# A minibinder against a Chryseobacterium ABC transporter permease

A phenylalanine in a loop is the landmark of this site on the ABC transporter permease from Chryseobacterium. Around it lie a helix bearing both acidic and hydrophobic side chains, an open strand edge, and a loop rich in histidine.

The target sequence, which may be a single domain of the protein: MELKEENLINIHHFLPHREPMLMVDYILELTPEKVVTSFEIKADNIFVHNNQFVEAGLIEHSAQTSSSILGQSFFANPESNTKVIGFITNIKKIEIFGLPEAGNKIFSKASLISKYENICQIFCETFLDEKLLIRTEISLFIQEVK

The starting design, a minibinder of 72 residues: MKYQLWGYLKRNPDGDYDFRYLYEEADSIEELIELADEYAESIRIESVDEENRLVRLYADDGSIFYAYAYEN

Modelled complex:
Amino acid sequence: MELKEENLINIHHFLPHREPMLMVDYILELTPEKVVTSFEIKADNIFVHNNQFVEAGLIEHSAQTSSSILGQSFFANPESNTKVIGFITNIKKIEIFGLPEAGNKIFSKASLISKYENICQIFCETFLDEKLLIRTEISLFIQEVK
Amino acid sequence: MKYQLWGYLKRNPDGDYDFRYLYEEADSIEELIELADEYAESIRIESVDEENRLVRLYADDGSIFYAYAYEN
């Protein structure tokens, strides 16, 4: 099933001090174990400094990409109108190989590494064309809500 | 103008990073530096964009802090 643009990031990050900043434009692929996203970096993006999209921007894009995997019925109870939310518990093993610039379009691929009880481990990589920019492991705590 | 110390990109000994969201407010960049000093040493301003929207602080160990400027 392919999700449409209006369903981007249906799963809310619980950020303790700010409204979520959307760092994903489209979900291009979505399966129970994988999600692929795209994002065009605008010059007025809060994470753009001196025309460069900084580390925090790549990290937030990675986190939002990883969380969008929860849009799958695999995580939601199919019997009702129950929704799933995820809380990021940690973002670890971050390797940064380069930073993109405003105007660049980046793509991320996130894969489910494991799911045990209410914890999901997700591996995410982000690319500009064929160049790997960042890789990371993200842990989500999953909770059903009505 | 107020600031929120938002994120902490901690450099690990093997060269990768862990990231933590922080939740600490400050009334000045000087206070941001004081808050960041609780987590890492030798904090200095890495960058402040022209509109003061994003402040980056750098520590000697290669860690970076991100803070937002905002108005109530």
């Amino acid at each position: 099933m392919e999700l449409k643009e209006e369903n981007l990031i249906n799963i809310h990050h619980f950020l303790p001090h700010r409204e979520p900043m959307l760092m994903v434009d489209y979900i291009l692929e979505l399966t129970p174990e994988k999600v692929v996203t795209s994002f065009e970096i605008k010059a007025d993006n809060i994470f753009v400094h001196n025309n460069q999209f900084v580390e925090a921007g790549l990290i937030e894009h990675s986190a939002q990409t990883s969380s969008s995997i929860l849009g799958q019925s695999f995580f939601a109870n199919p019997e009702s109108n129950t929704k799933v939310i995820g809380f990021i518990t940690n973002i670890k093993k971050i390797e940064i190989f380069g930073l993109p610039e405003a105007g660049n379009k980046i793509f991320s691929k996130a894969s489910l590494i494991s799911k045990y009880e209410n914890i999901c481990q997700i591996f995410c990589e982000t690319f500009l064309d064929e160049k790997l920019l960042i890789r990371t492991e993200i842990s989500l705590f999953i909770q059903e809500v009505k | 103008m107020k600031y929120q110390l938002w994120g902490y990109l901690k450099r690990n000994p093997d060269g990768d990073y862990d990231f933590r969201y922080l939740y600490e407010e400050a009334d000045s960049i000087e206070e941001l530096i004081e808050l960041a000093d609780e987590y890492a040493e030798s904090i200095r301003i890495e960058s402040v964009d022209e509109e003061n929207r994003l402040v980056r602080l750098y520590a000697d160990d290669g860690s970076i802090f991100y803070a937002y400027a905002y108005e109530n």

All structures and binding effects described here are predicted by a model, and none is an experimental observation.

At the start, the binder's second strand pairs with the target's strand edge: binder Y17 and F19 form backbone hydrogen bonds with target I91, K93 and I94. Binder W6 and L54 meet the landmark phenylalanine, F47, while binder L9, Y21, R56 and Y66 engage the target helix. Each variant is made from, and compared with, the working design, meaning the best design so far.

## The rim and the face of the binder's sheet

N52K puts a lysine in a binder loop, where the asparagine has no lasting contact with the target. The variant ranks far lower than the starting design. The model cannot place it reliably, so there are no contacts to explain the drop.

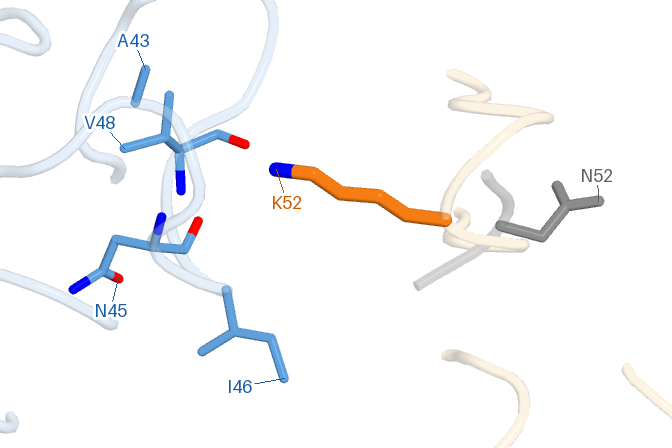
Binder N52K overlaid on the earlier pose near target A43, N45, I46 and V48, with the old side chain gray, the new one orange and target residues blue. Each close-up shows one of several predicted models, with close polar atoms joined by dashes; a bond that most other predictions lack is treated as absent in the text.

D16T+Y70F changes an aspartate that rests against target K93 and a sixth-strand tyrosine with no regular partner. The modelled interaction gets much weaker. T16 leaves target K93, F70 meets target R18, and the binder shifts, taking its W6 from target F47 and A56 over to P16 and H17. Losing a negative charge beside a lysine may contribute, but the two replacements cannot be judged separately.

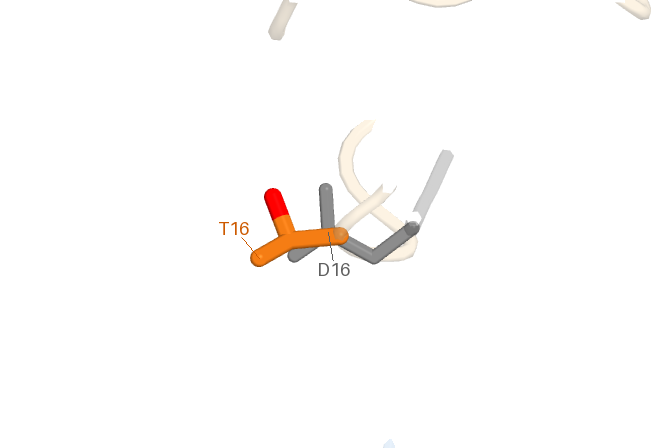
Binder D16T, with the old binder overlaid on the new pose and no target residue near enough to draw.

Binder Y68, also on the sixth strand, lies against target I46, and Y68M exchanges its ring for a flexible chain. This variant is predicted to bind much more weakly. M68 settles by target P20 and M21 in a shifted pose, where binder Y8 takes over from W6 at target F47 and A56. The tyrosine probably helps set the position of the whole sheet.

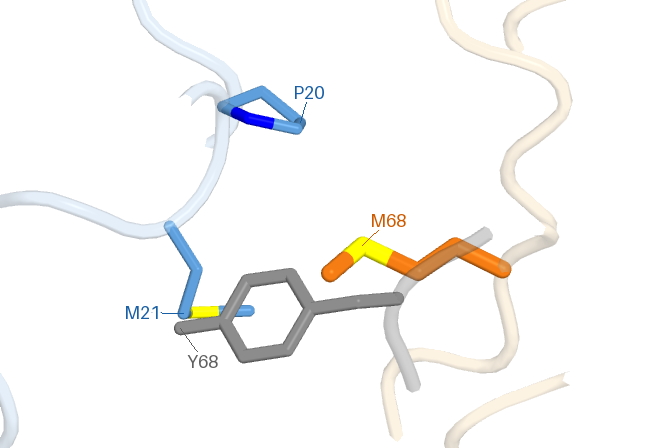
Binder Y68M beside target P20 and M21, with the old binder overlaid on the new pose.

Y23F+D49E removes the hydroxyl from a loop tyrosine touching target P16 and lengthens a fourth-strand aspartate touching target H49. By the model, the result is far less likely to bind. No dependable arrangement of the complex emerges, and either of these chemically modest replacements could be responsible.

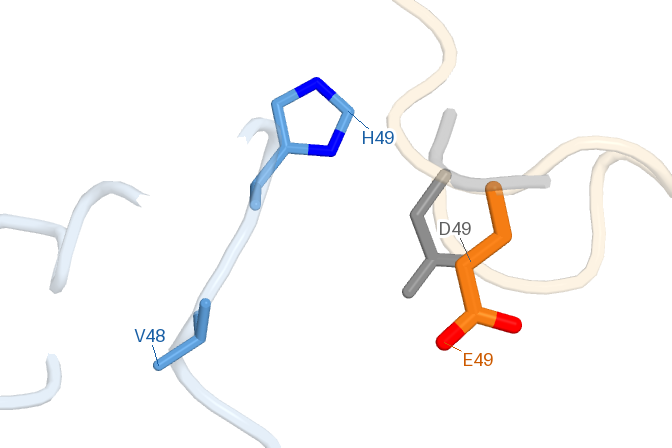
Binder D49E overlaid on the earlier pose, next to target V48 and H49.

Y66K replaces a sixth-strand tyrosine that covers target V54 and A56 and hydrogen-bonds to target E55. It ranks far lower, and its position on the target becomes uncertain. A lysine could in principle pair with the glutamate, but it presumably makes a poor substitute for a ring lying over nonpolar side chains.

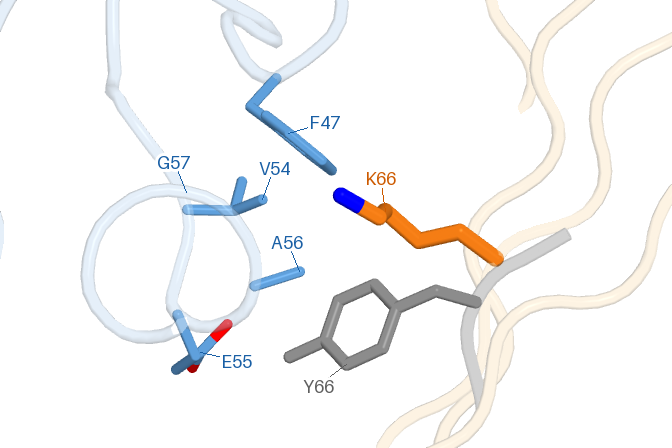
Binder Y66K overlaid on the earlier pose, among target F47, V54, E55 and A56.

Y68L returns to the tyrosine against target I46, this time with a branched aliphatic side chain. Predicted binding is much weaker. L68 touches target P20, and the binder slides as it does with methionine, its Y8 displacing W6 and its L9 leaving target E55. Together the two variants suggest that hydrophobicity alone is not enough at binder position 68.

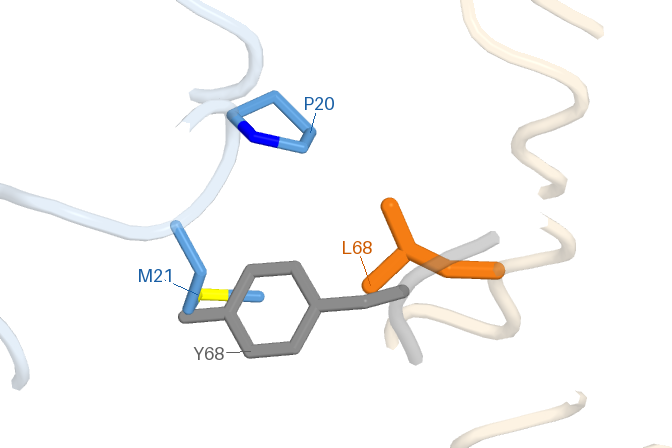
Binder Y68L beside target P20 and M21, with the old binder overlaid on the new pose.

## The paired strand and the loop beyond it

Y23I substitutes isoleucine for the loop tyrosine that leans on target P16. The variant ranks far below the starting design, which is still the working design. I23 finds no stable partner. Aromatic rings often stack well on proline, and giving up that contact with nothing in return is a plausible cost.

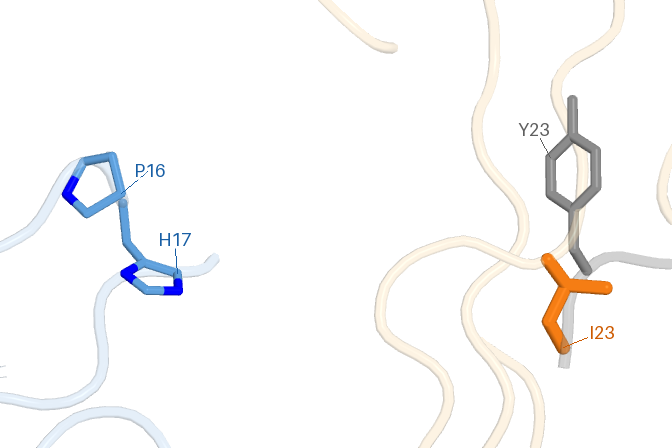
Binder Y23I with target P16 and H17.

F19W+Y23E makes that same tyrosine a glutamate and enlarges the second-strand phenylalanine that sits against target I59 and I91. The pair is predicted to bind more tightly and becomes the working design. W19 keeps those contacts and the backbone hydrogen bond to target I91, and also reaches target A56. E23 only grazes target H12. Elsewhere, binder Q4 gains target P16, binder W6 gains target L15, and binder Y21 moves its packing from target I91 to E60.

The larger ring may fill the space between the target's helix and strand more completely, while Q4 may compensate for the departed tyrosine. Neither replacement is tested alone, so the credit belongs to the pair.

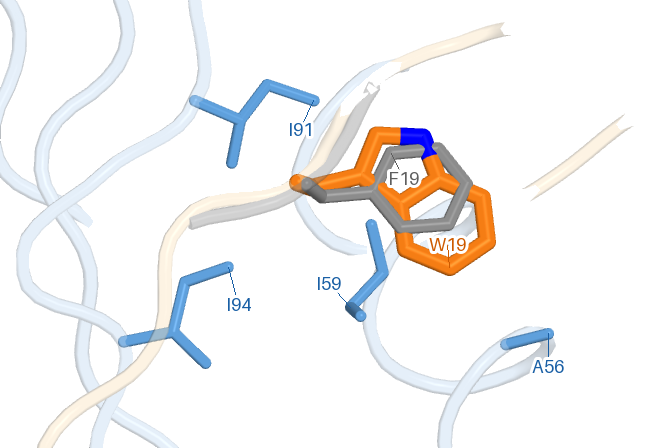
Binder F19W with target A56, I59, I91 and I94.

L22V+E25Q alters a loop leucine and a third-strand glutamate, neither in sustained contact with the target. The modelled interaction gets weaker. V22 stays clear of the target and Q25 merely brushes target P16, so the contacts leave this result unexplained.

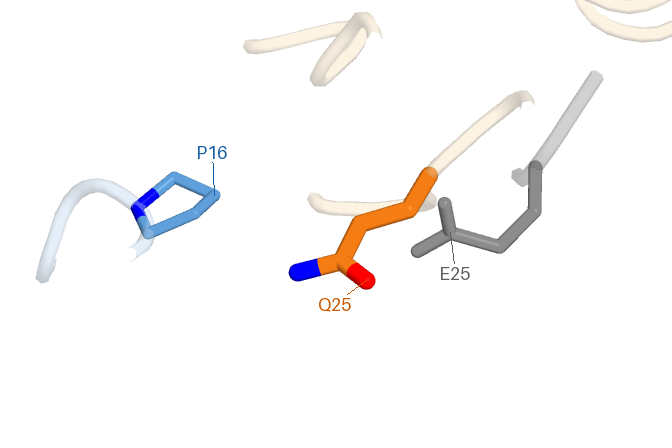
Binder E25Q with target P16.

D16P places a proline on the second strand, where the aspartate lies against target K93. The model finds this variant much less likely to bind and gives it no reliable placement. Proline removes the charge and restricts the backbone, which could disturb the strand pairing made by neighbouring binder Y17.

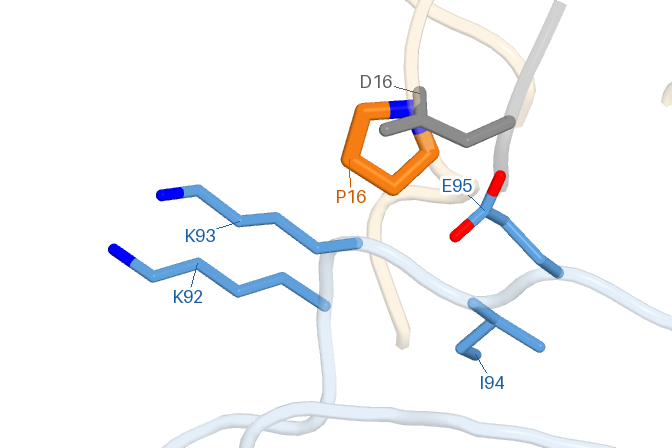
Binder D16P overlaid on the earlier pose, alongside target K92, K93, I94 and E95.

## The target helix and the F47 loop

Y21R+Y70F changes two binder tyrosines. In the working design, Y21 touches target H12 and hydrogen-bonds to target E60, while Y70 now lies on target P16 and H17. The variant ranks far lower. R21 holds no steady contact despite the nearby glutamate, and binder W19 loses target A56, although binder Y17 gains target I96. Because F70 keeps the tyrosine's partners, the arginine is the likelier cause, but this is not isolated.

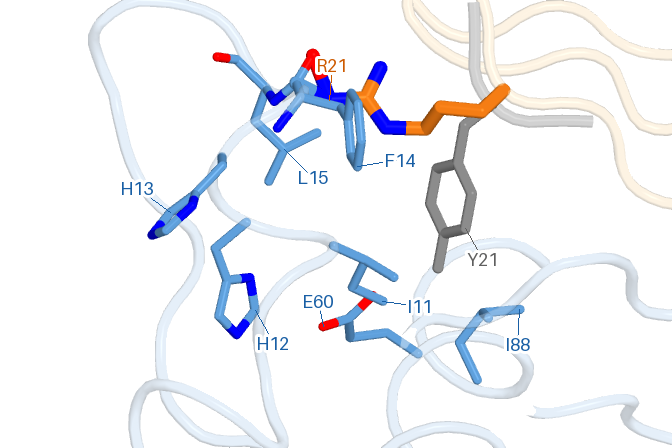
Binder Y21R with nearby target residues including H12, H13, L15 and E60.

Y66L+E71V replaces the tyrosine that contacts target A56 and hydrogen-bonds to target E55, along with a loop glutamate that just reaches target H17. Binding is predicted to be much weaker. L66 still touches target A56 but cannot make the hydrogen bond, V71 has no regular partner, and binder Q4 and W6 lose target P16 and L15, respectively. Taken with Y66K, this suggests that position 66 benefits from having both ring and hydroxyl, though E71V may share the blame.

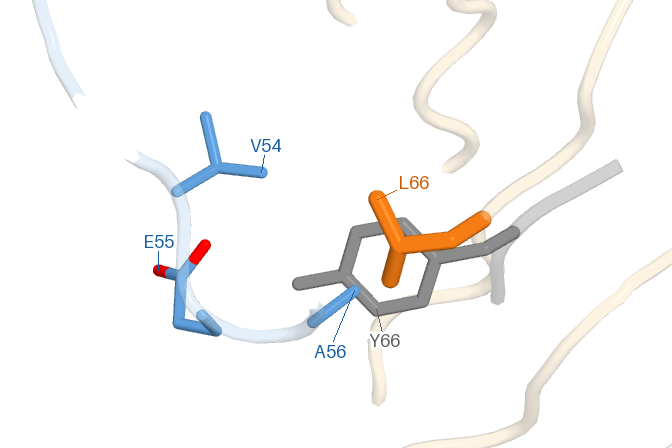
Binder Y66L with target V54, E55 and A56.

N52K is now made in the design carrying F19W+Y23E, where the asparagine touches target I46 and hydrogen-bonds to the backbone of target V48. It ranks higher and is carried forward into the working design. K52 hydrogen-bonds to the backbone of target A43, N45 and V48 and lies along target D44, N45 and I46. Binder R56 also gains target V54, and binder I64 gains target E55.

A lysine's long chain can deliver its charged amino group to a cluster of backbone carbonyls, which probably accounts for the gain. The same replacement ranks far lower in the starting design, so it seems to help only when the binder loop already sits against the target.

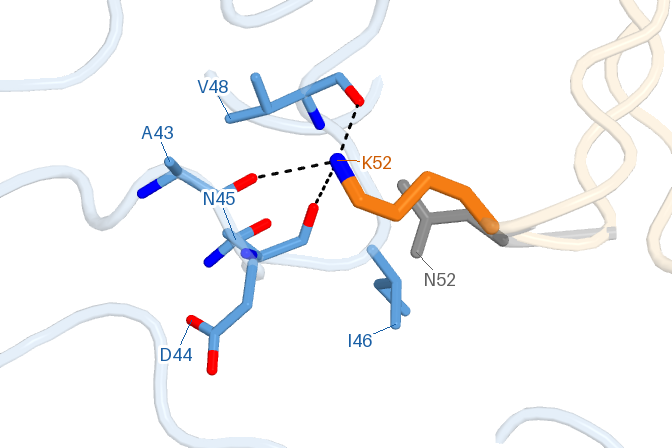
Binder N52K with target A43, D44, N45, I46 and V48.

## The hydrophobic centre and the histidine-rich loop

L9W+Y70Q enlarges a first-strand leucine lying against target E55 and I59, and removes the ring that touches target H17. The modelled interaction gets far weaker, with no trustworthy picture of the complex. Tryptophan may crowd the helix, glutamine may fail to hold the histidine, or both may happen.

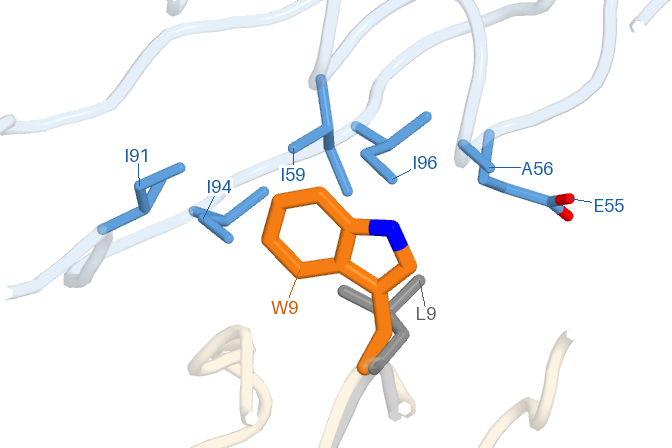
Binder L9W overlaid on the earlier pose, near target E55, A56, I59, I91, I94 and I96.

Y70L changes only the tyrosine on target H17. This variant is much less likely to bind, by the model. L70 loses hold of the target and the pose moves: binder W6 leaves target L15 for M21 and E60, while binder Q4 and L9 lose target P16 and E55, respectively. A ring against the histidine appears to steady this side of the working design, although the variants containing Y70F show that a ring is no guarantee.

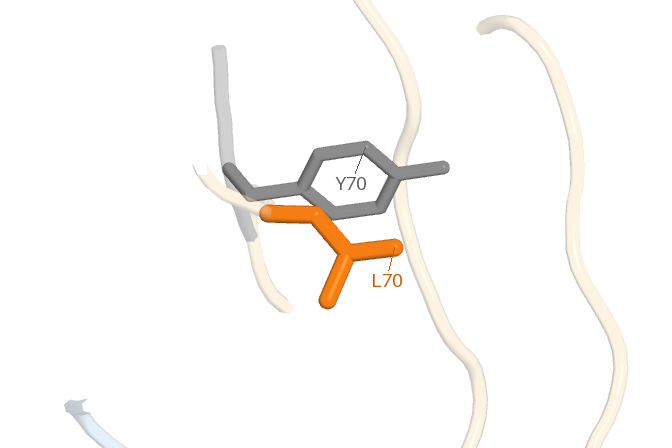
Binder Y70L, with the old binder overlaid on the new pose and no target residue within drawing range.

W6F shrinks the first-strand tryptophan that contacts target L15, F47 and A56. The ranking is essentially unchanged, and the working design keeps W6. F6 retains target L15 and F47 and exchanges A56 for H13, while binder Y70 picks up target P16. The smaller aromatic ring seems to cover this patch about equally well.

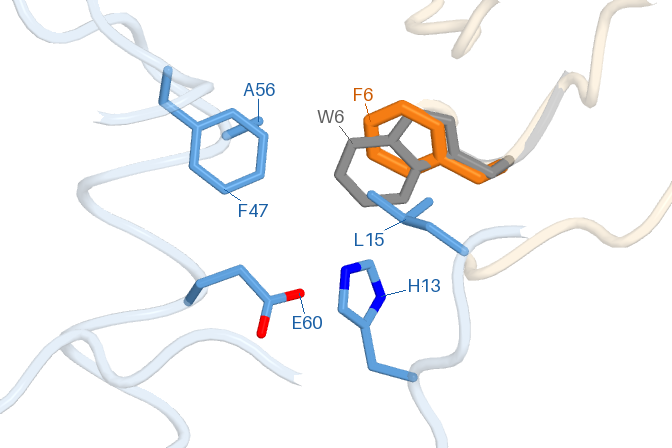
Binder W6F with target H13, L15, F47, A56 and E60.

W19T+K52L replaces the tryptophan set against target A56, I59 and I91, and the lysine bonded to the backbone of the target's F47 loop. The variant is predicted to bind far more weakly, and the model cannot settle on a placement. Threonine offers much less nonpolar surface and leucine's side chain donates no hydrogen bonds, so either could account for the loss.

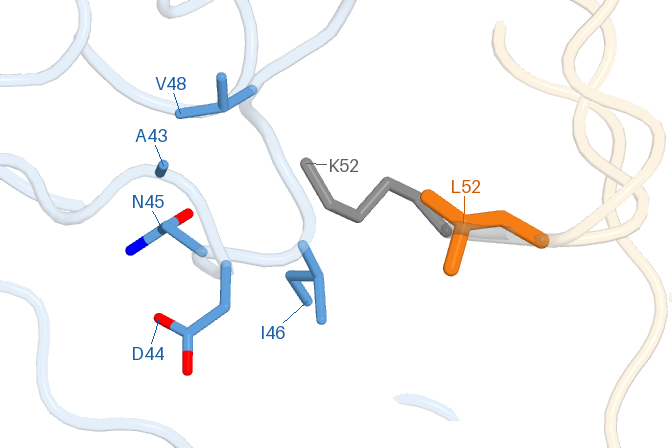
Binder K52L overlaid on the earlier pose, beside target A43, D44, N45, I46 and V48.

Q4L+V48I changes a first-strand glutamine resting on target P16 and a fourth-strand valine with no consistent target contact. Predicted binding stays about level, and the pair is not adopted. L4 keeps target P16, and I48 only skims target H49. Binder D18 gains a salt bridge to target K92, and binder Y68 and Y70 gain target I46 and P16, respectively. These added contacts apparently bring little net benefit.

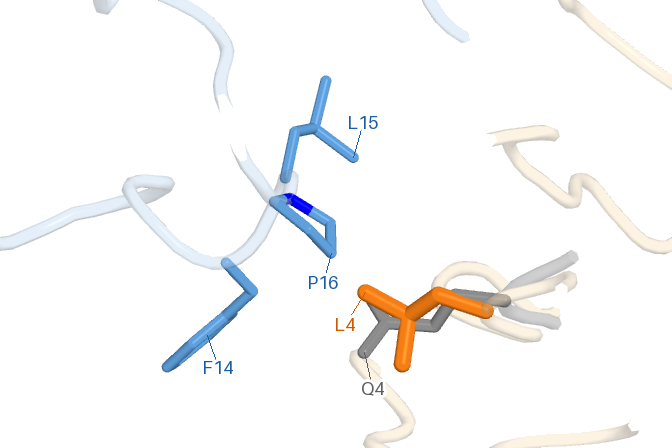
Binder Q4L with target F14, L15 and P16.

## The interface as a whole

The best design overall carries F19W+Y23E+N52K. It ranks far higher than the starting design, and its interface is predicted with confidence.

Its sequence: MKYQLWGYLKRNPDGDYDWRYLEEEADSIEELIELADEYAESIRIESVDEEKRLVRLYADDGSIFYAYAYEN

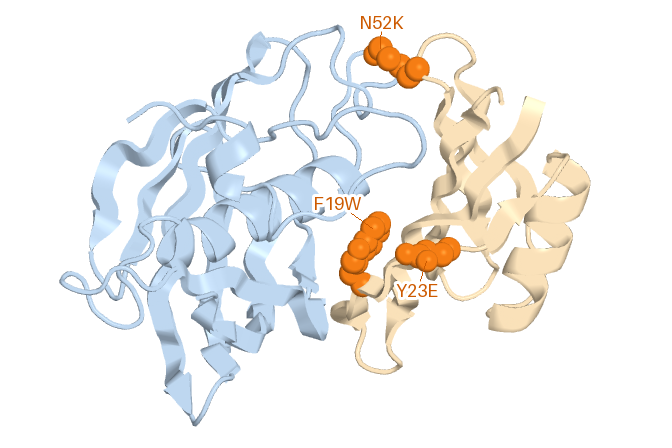
The whole final complex, with the target pale blue, the binder pale orange and the side chains that differ from the start shown as orange spheres.

The predictions favor a binder that pairs a strand with target I91 to I94 and covers the adjoining hydrophobic surface with aromatic rings. Binder Y17 and W19 supply the backbone pairing, and W19, favored together with E23, also spans target A56, I59 and I91. At binder position 6, either tryptophan or phenylalanine suits target L15 and F47.

Around this centre, the model prefers tyrosines. Binder Y21 and Y66 offer hydrogen bonds to target E60 and E55, respectively, while binder Y68 and Y70 lie along the target loop from L15 to R18. A lysine at binder position 52 suits the backbone of the target's F47 loop, but only in the design that already carries F19W+Y23E.

The predictions argue against aliphatic side chains at binder positions 68 and 70, proline at 16, and isoleucine at 23. They also give no support to trading tyrosines for positive charges simply because the target helix is acidic. Several unfavorable replacements shift the entire binder, so each side chain is best judged by its effect on the whole predicted interface as well as by its own contacts.